Mutating a nanobody against the flagellar brake protein YcgR

One arginine on a strand of YcgR, the flagellar brake protein of Thauera aminoaromatica, meets two binding loops of the starting nanobody at once. Arginine offers both a charged tip for polar bonds and a hydrocarbon stem for packing. All structures and binding effects here are computed predictions, not experimental measurements.

Target sequence: MAELSTPSPASPAPLDGGRGDELEKFTLRGARQILQLLQDLITHRGLITAHTGGGHSFMTAVLKVDEERGRVVLDPSPDPQANRRALAAPRLTCVTQLDGIRIQFPLVGLGEGQDKGRPALFAPLPAEMLRLQRREFYRLQVPLAHELSCLLKAEDLARKPVEVSARVIDIGAGGVAVVVPTGAAEFVIGGTLPACRLALPDGEPIELDLEVRNLNRQTQRNGTEQLRVGLRFAALPRAADTRIQRYIFKTERALNAKARGGL

Starting nanobody: QVQLVESGGGMVQPGGSLRLSCAASGFTFSSYAMSWVRRAPGKGPEWVSTISPLGGSTSYADSVKGRFTISRDNAKNTLYLQMNSLKPEDTALYYCARDLDYWESGTMDIWGQGTQVTVSS

Co-folded model of the target and the binder:
């Protein structure tokens, strides 16, 4: 079961692996770029959440980069159990921010040792680092009152065309998540839904092609089963992108003002 | 305004124990390594111990290994030094310092006023 990450200042959770294609353009793979970004984290003293799997994580920091040995040096946890979980994990997924920019990178081959007589954790330099502006990872949770919908042009079990009106539950720069009744259509991860229509409050629906990225079966409190469908925007026109960003911005401002007493 | 304030010093007999505290304010405490340095009468500064920003790594001067324990409580912005089996040689003014680089010497930038420890019969 894949979970979509909700980016925020207090959201250290890794971004969903099902969004890998949309994140590739924000992925640094050059050795010089990676070293510079790690050095920026050291200089700004960025605190890092290191995810070890199974919902476990611990706080750490990059204390230095050992360029000659090709490795990063991390601050161990004062909790020995967290260190044992980290050393047993096949990889750490490190998440942090630098000046509002979200940074995420894997570390594999984590080891324990000493540097200049001082305990530390070590790992080879990451082969890639993800660097995102907030708008590039943020997913707005759509208020129920907005009743945002997306008309999906999908297929049924017999591969016949079917149109499904799906409620949008979150929206971001790269896509939407929607819910449909179980059995309303057949969805295939990697499948394309052409000419869908996203209904925003401020004008005509947007026609766009969607790609199915993840599927999660859910049971609501009343026992009703539904399917959560994660959808990526394929080739989003600039005008459509502008309208989506405007909706997100206005809604977020309105939600923030309501939280502060309607200012 | 960055500030470090030491406390917990006093007079103690050889073999005794003391616990020093250092209250930090004006900066993000958990982002910095922290050190204890002491200055005995008529002598220059002597590094005692350093702790990493999140507290998972510690180091000690040979003269205090096994007797002193550095620790920190990042929720309370406080650094500690537990000193056991004290010797007359430990008599000094003890300073708390913010350390810019856990791995390099000479990188302490902000110091407290110090707290006096006196070990004598």
């Amino acid at each position: 079961m894949a979970e979509l990450s909700t980016p925020s200042p207090a959201s250290p959770a890794p971004l969903d692996g099902g969004r890998g294609d949309e994140l590739e353009k924000f992925t640094l793979r050059g050795a010089r770029q990676i070293l510079q970004l790690l050095q920026d984290l050291i200089t700004h003293r960025g605190l890092i959440t290191a995810h070890t799997g199974g919902g476990h994580s611990f706080m750490t920091a990059v204390l230095k980069v050992d360029e000659e040995r090709g490795r990063v040096v991390l601050d161990p946890s004062p909790d020995p159990q967290a260190n044992r979980r980290a050393l047993a994990a096949p990889r750490l997924t490190c998440v942090t921010q630098l000046d509002g920019i979200r940074i995420q990178f894997p570390l594999v081959g984590l080891g324990e040792g000493q540097d200049k007589g001082r305990p530390a954790l070590f790992a080879p330099l990451p082969a890639e680092m993800l660097r995102l502006q907030r708008r590039e990872f943020y997913r707005l949770q759509v208020p129920l009152a907005h009743e945002l919908s997306c008309l999906l042009k999908a297929e049924d079990l017999a591969r016949k065309p079917v149109e499904v009106s799906a409620r949008v539950i979150d929206i971001g720069a790269g896509g939407v998540a929607v819910v449909v009744p179980t059995g309303a259509a057949e969805f295939v991860i990697g499948g394309t839904l052409p000419a869908c229509r996203l209904a925003l409050p401020d004008g005509e629906p947007i026609e766009l092609d969607l790609e199915v990225r993840n599927l999660n079966r859910q049971t609501q409190r009343n026992g009703t089963e539904q399917l959560r469908v994660g959808l990526r925007f394929a080739a989003l026109p600039r005008a459509a992108d502008t309208r989506i960003q405007r909706y997100i911005f206005k809604t977020e401002r309105a939600l923030n003002a309501k939280a502060r007493g309607g200012l | 305004q960055v500030q470090l304030v030491e406390s917990g010093g006093g007079m103690v007999q050889p073999g005794g124990s003391l616990r020093l505290s250092c209250a930090a304010s004006g900066f993000t405490f958990s982002s910095y390594a922290m050190s204890w340095v002491r200055r005995a009468p008529g002598k220059g500064p002597e590094w005692v111990s350093t702790i990493s920003p999140l507290g998972g790594s510690t180091s000690y001067a040979d003269s205090v290994k096994g007797r002193f324990t550095i620790s920190r409580d990042n929720a309370k912005n406080t650094l500690y030094l537990q000193m056991n089996s004290l010797k007359p040689e430990d008599t000094a003014l003890y300073y708390c310092a913010r350390d810019l680089d856990y791995w390099e010497s000479g990188t302490m930038d902000i110091w407290g006023q110090g707290t006096q420890v006196t070990v004598s019969s």

Numbering runs sequentially along each chain, not by an antibody scheme, and residues belong to the nanobody unless marked as the target's. The arginine is target R118, reached by the loops CDR2 and CDR3, while CDR1 lies against target R45. Each mutant is compared with its parent, the best design so far.

Y102Q/W103M replaces two aromatics in CDR3. Y102 rests on target R118 and hydrogen-bonds to it through the backbone, while W103 lies among target L63, K64, V73, D115, R118 and A120. The pair is predicted to be severely damaging, and no reliable pose emerges. Flexible side chains probably cannot replace the broad ring surfaces, though the two effects cannot be separated.

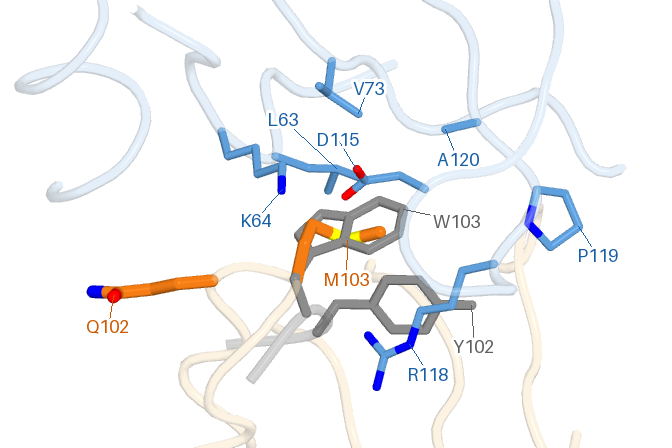
Y102Q/W103M with target L63, K64, V73, D115 and R118, showing old side chains in gray, new ones in orange and target residues in blue. Each close-up shows one of several predicted models, with close polar atoms joined by dashes; the text follows the consensus of the predictions, so the two can differ.

T50Y/M108F changes a CDR2 threonine that grazes target R118 and a CDR3 methionine with no lasting target contact. This mutant is predicted to bind worse. Y50 settles against target R118, but S59 loses its packing there and W103 leaves target L63. Either larger side chain might be displacing the loops.

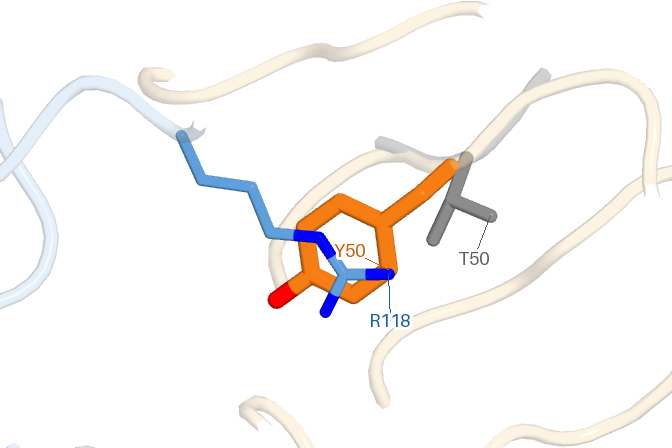
T50Y beside target R118.

T50Y/D99E pairs the same mutation near target R118 with a longer acid in CDR3, where D99 has no stable target partner. The result is a predicted gain, and this becomes the parent. Y50 again lies against target R118, while E99 only brushes target R45. Y102 gives up its bond to target R118 and reaches target I42 and the backbone of R45, and S31 adds a backbone hydrogen bond to target R45. Aromatic rings suit arginine, but the previous mutant also has Y50, so the benefit seems to depend on the combination.

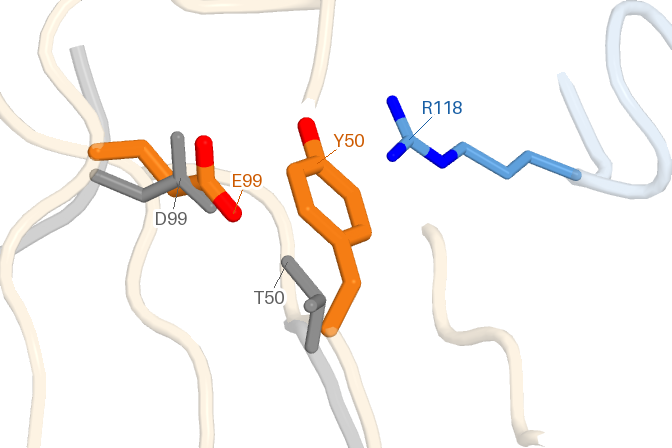
T50Y/D99E with target R118.

S31W/G56M/L100D alters all three loops. S31 and L100 make backbone hydrogen bonds to target R45, and G56 skims target residues D75 to P78. The mutant is far less likely to bind, by the model, and its placement is too uncertain to interpret. Added bulk at 31 or 56 may crowd the interface, or the charge at 100 may be unsuitable.

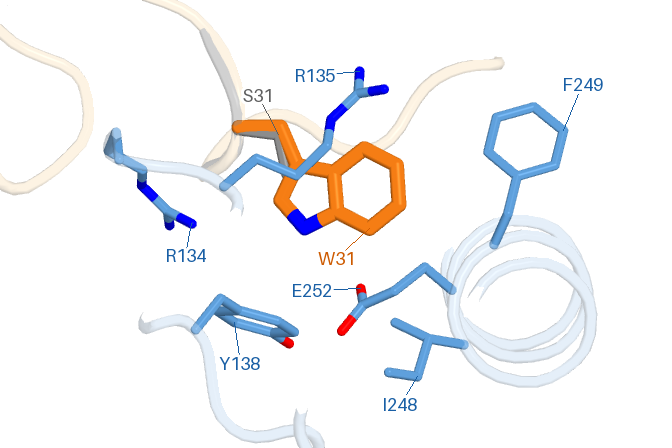
S31W, with the parent overlaid on the mutant's pose, near target R134, R135, Y138, I248, F249 and E252.

L100P changes only the CDR3 leucine whose backbone bonds to target R45. It is predicted to be deleterious. That bond survives, but Y102 loses its hold on target I42 and R45. Proline restricts the backbone, which plausibly shifts the loop two residues along.

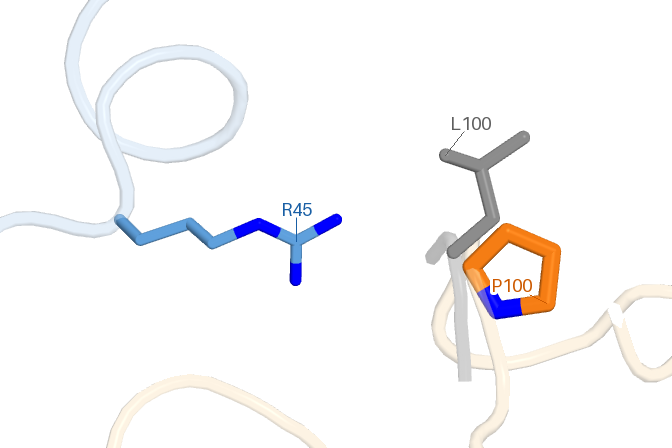
L100P beside target R45.

Y50T/E99D/M108F restores the starting residues at Y50, which lies on target R118, and E99, which brushes target R45, and also replaces the noncontacting M108. A predicted loss follows, so Y50 and E99 stay. Y102 returns from target I42 to R118, and both it and S31 lose hydrogen bonds to target R45. This looks like the earlier gain undone, although F108 may contribute.

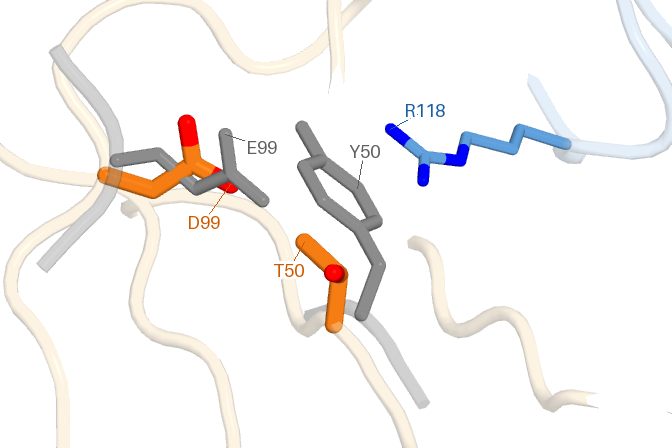
Y50T/E99D with target R118.

In S31T/Y102L/T107R, the old S31 contacts target R45, Y102 touches target I42, R45, V62 and L63, and T107 in CDR3 has no steady partner. The combination is predicted to be advantageous and is carried forward. T31 packs against target R45 and L47, L102 keeps target I42, R45 and L63, and R107 makes no lasting contact. Positions 31 and 102 lose their hydrogen bonds to target R45, so better nonpolar fit may compensate, but no single mutation can be credited.

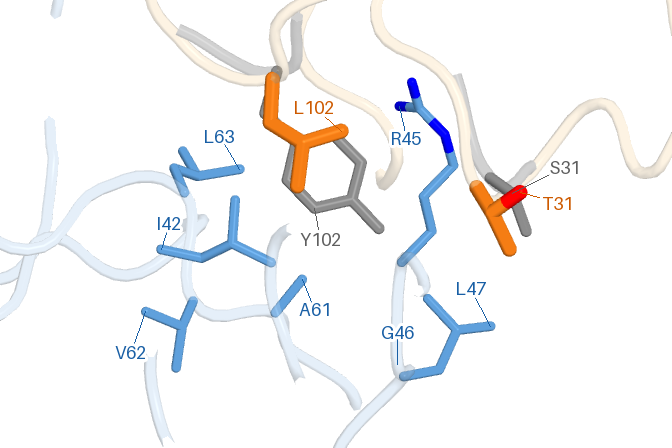
S31T/Y102L among target I42, R45, L47, V62 and L63.

S30R/E99D/E104D involves S30 in CDR1, just within reach of target L47, E99 at the edge of target R45, and E104 in CDR3, salt-bridged to target K64 and K116. It is predicted to be neutral, leaving the parent in place. R30 lies along target L47, and D104 keeps both salt bridges, suggesting that the shorter acid suffices.

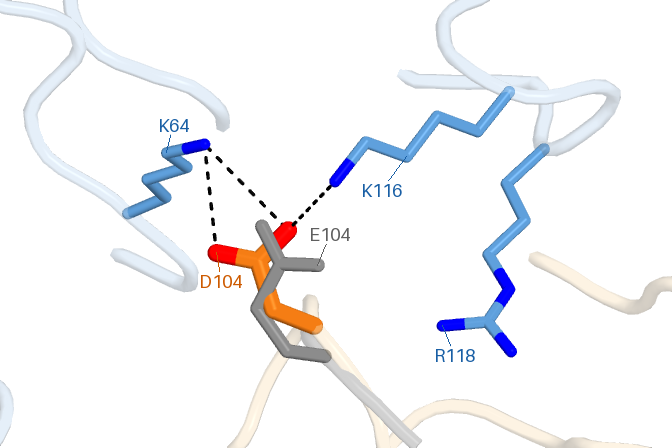
E104D with target K64, K116 and R118.

L100I moves the side-chain branch of the residue whose backbone bonds to target R45. The swap is predicted to be tolerated, without benefit, and is not kept. The bond persists, as expected for a main-chain contact, and added contacts from T31 to target R45 and W103 to target K116 bring no evident advantage.

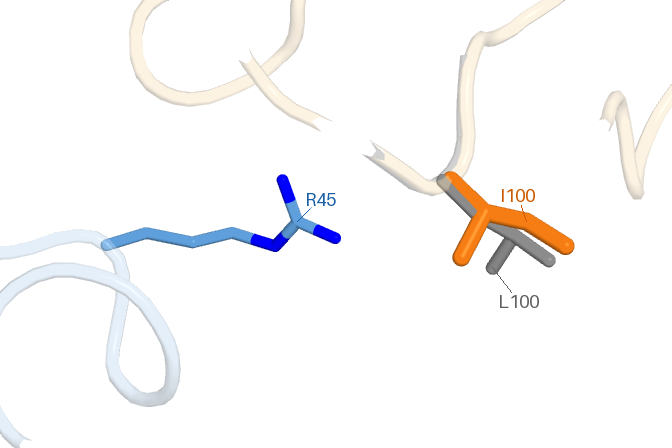
L100I beside target R45.

L54F/G56I/E104Q enlarges two CDR2 residues and removes a charge. L54 nestles against target L47, M59 and T60, G56 skims target D75 to P78, and E104 pairs with target K64 and K116. The predicted loss is large, with no dependable pose. Crowding in CDR2 and the missing salt bridges are both plausible causes.

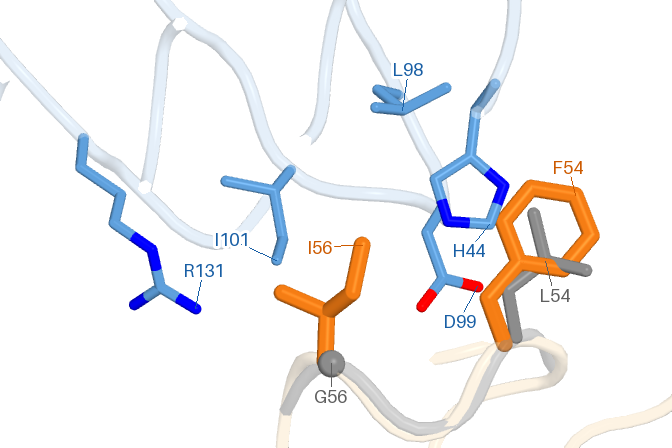
L54F/G56I, with the parent overlaid on the mutant's pose, near target H44, L98, D99, I101 and R131.

S59D/E104D changes the CDR2 serine that hydrogen-bonds to target R118 and shortens the acid facing target K64 and K116. Predicted binding is about the same, and the parent stays. D59 forms a salt bridge with target R118, while D104 here bridges only to target K64, so the changes may offset each other.

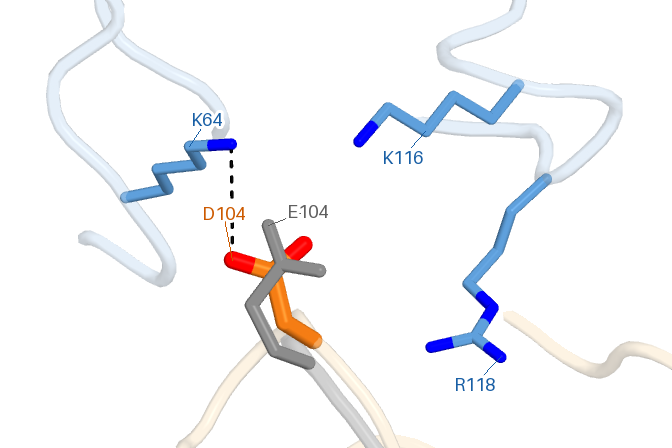
E104D near target K64, K116 and R118.

S30R, on its own, replaces the serine that grazes target L47. It is predicted to bind slightly better and becomes the parent. R30 packs against target L47 with no other contact changes. Since leucine is uncharged, the benefit probably comes from the arginine's long stem.

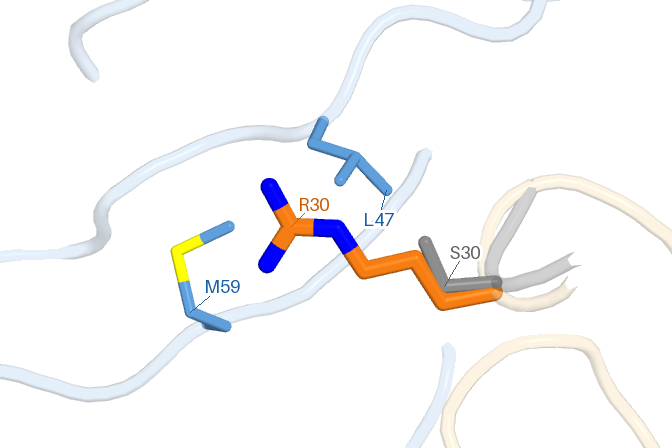
S30R with target L47 and M59.

L54N puts a polar side chain of similar size where leucine meets target L47, M59 and T60. By the model, this mutant is less likely to bind. N54 hydrogen-bonds to the backbone of target M59 and P76, but the leucine's packing disappears, T31 leaves target L47, and G56 loses a backbone bond to target D75. The new bonds apparently do not repay the lost nonpolar contact and the cost of stripping water from an amide.

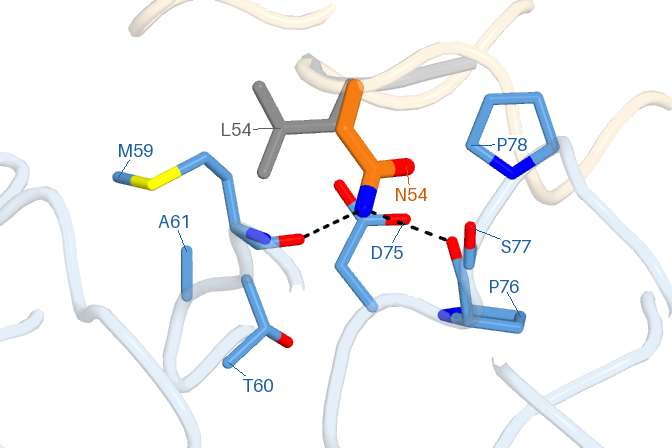
L54N among target M59, T60, D75 and P76.

S59D/M108F replaces the serine bonded to target R118 and the methionine that lacks a target partner. The pair is predicted to be neutral and is set aside. D59 again forms its salt bridge, and F108 makes no steady contact. In the framework, N74 gains hydrogen bonds to target E3, while D73 comes close to that like charge. Trading an existing hydrogen bond for a salt bridge may simply add little.

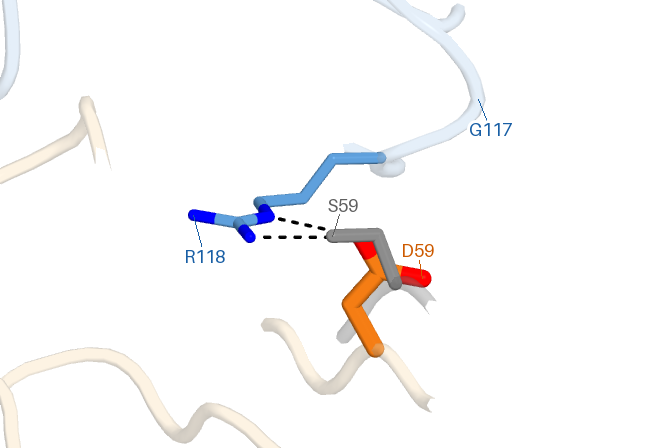
S59D with target G117 and R118.

L100I returns, now in the parent carrying R30, where L100 still bonds through its backbone to target R45. Predicted binding is essentially unchanged, and leucine stays. The bond is preserved, apparently indifferent to which isomer sits here.

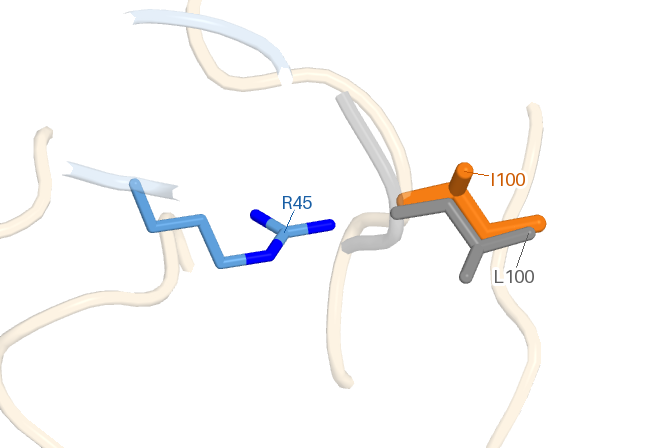
L100I next to target R45.

E104D/S105T alters neighbors in CDR3. In this parent, E104 bridges only to target K64, and S105 hydrogen-bonds to target R118. The pair is predicted to be slightly beneficial and is kept. D104 rests against target K64 and bridges to both K64 and K116, while T105 keeps the bond to target R118. W103 gains target K116 as L102 loses target I42. Earlier mutants containing E104D are predicted to be neutral, so the small gain may depend on T105 or on the combination.

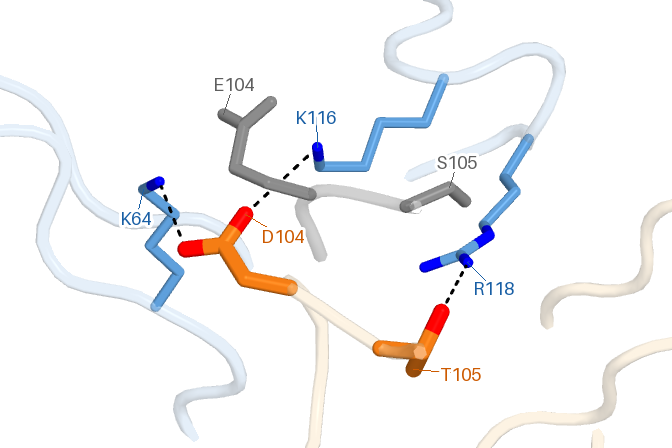
E104D/S105T with target K64, K116 and R118.

This mutant is the best design overall, carrying S30R/S31T/T50Y/D99E/Y102L/E104D/S105T/T107R. It is predicted to bind far better than the starting nanobody, with a confidently modelled interface.

Final nanobody: QVQLVESGGGMVQPGGSLRLSCAASGFTFRTYAMSWVRRAPGKGPEWVSYISPLGGSTSYADSVKGRFTISRDNAKNTLYLQMNSLKPEDTALYYCARELDLWDTGRMDIWGQGTQVTVSS

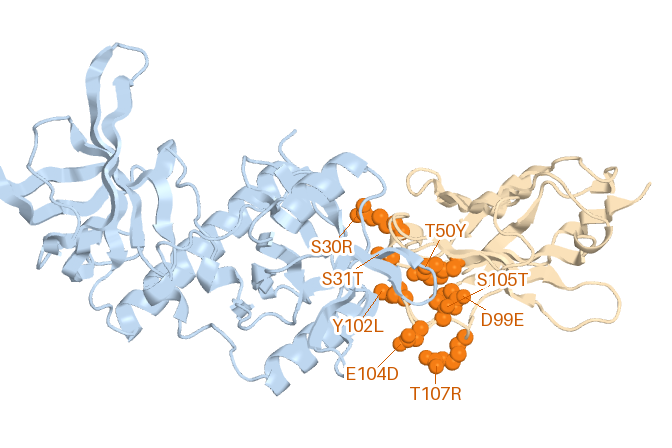
The whole final complex, with the target in pale blue, the nanobody in pale orange and side chains that differ from the start as orange spheres.

The predictions favor a binder that surrounds target R118, with an aromatic ring at 50, hydrogen-bonding side chains at 59 and 105, and a tryptophan at 103 spanning the surface from target L63 to A120. They favor an acid at 104 for target K64 and K116, and nonpolar contact from P53 and L102 on target L63. Around target L47, the preferred surfaces are L54, T31 and the stem of R30. Target R45 is held by T31, Y32 and the backbone of residue 100, where leucine or isoleucine serves, while target D75 takes hydrogen bonds from S52 and the CDR2 backbone.

The clearest things to avoid, each predicted to weaken binding on its own, are polar asparagine at 54 and proline at 100. Removing both aromatics at 102 and 103 for glutamine and methionine is also strongly disfavored. Bulky residues at 31, 54 or 56, an acid at 100 and an uncharged residue at 104 deserve caution, though the evidence against them comes only from combined mutations.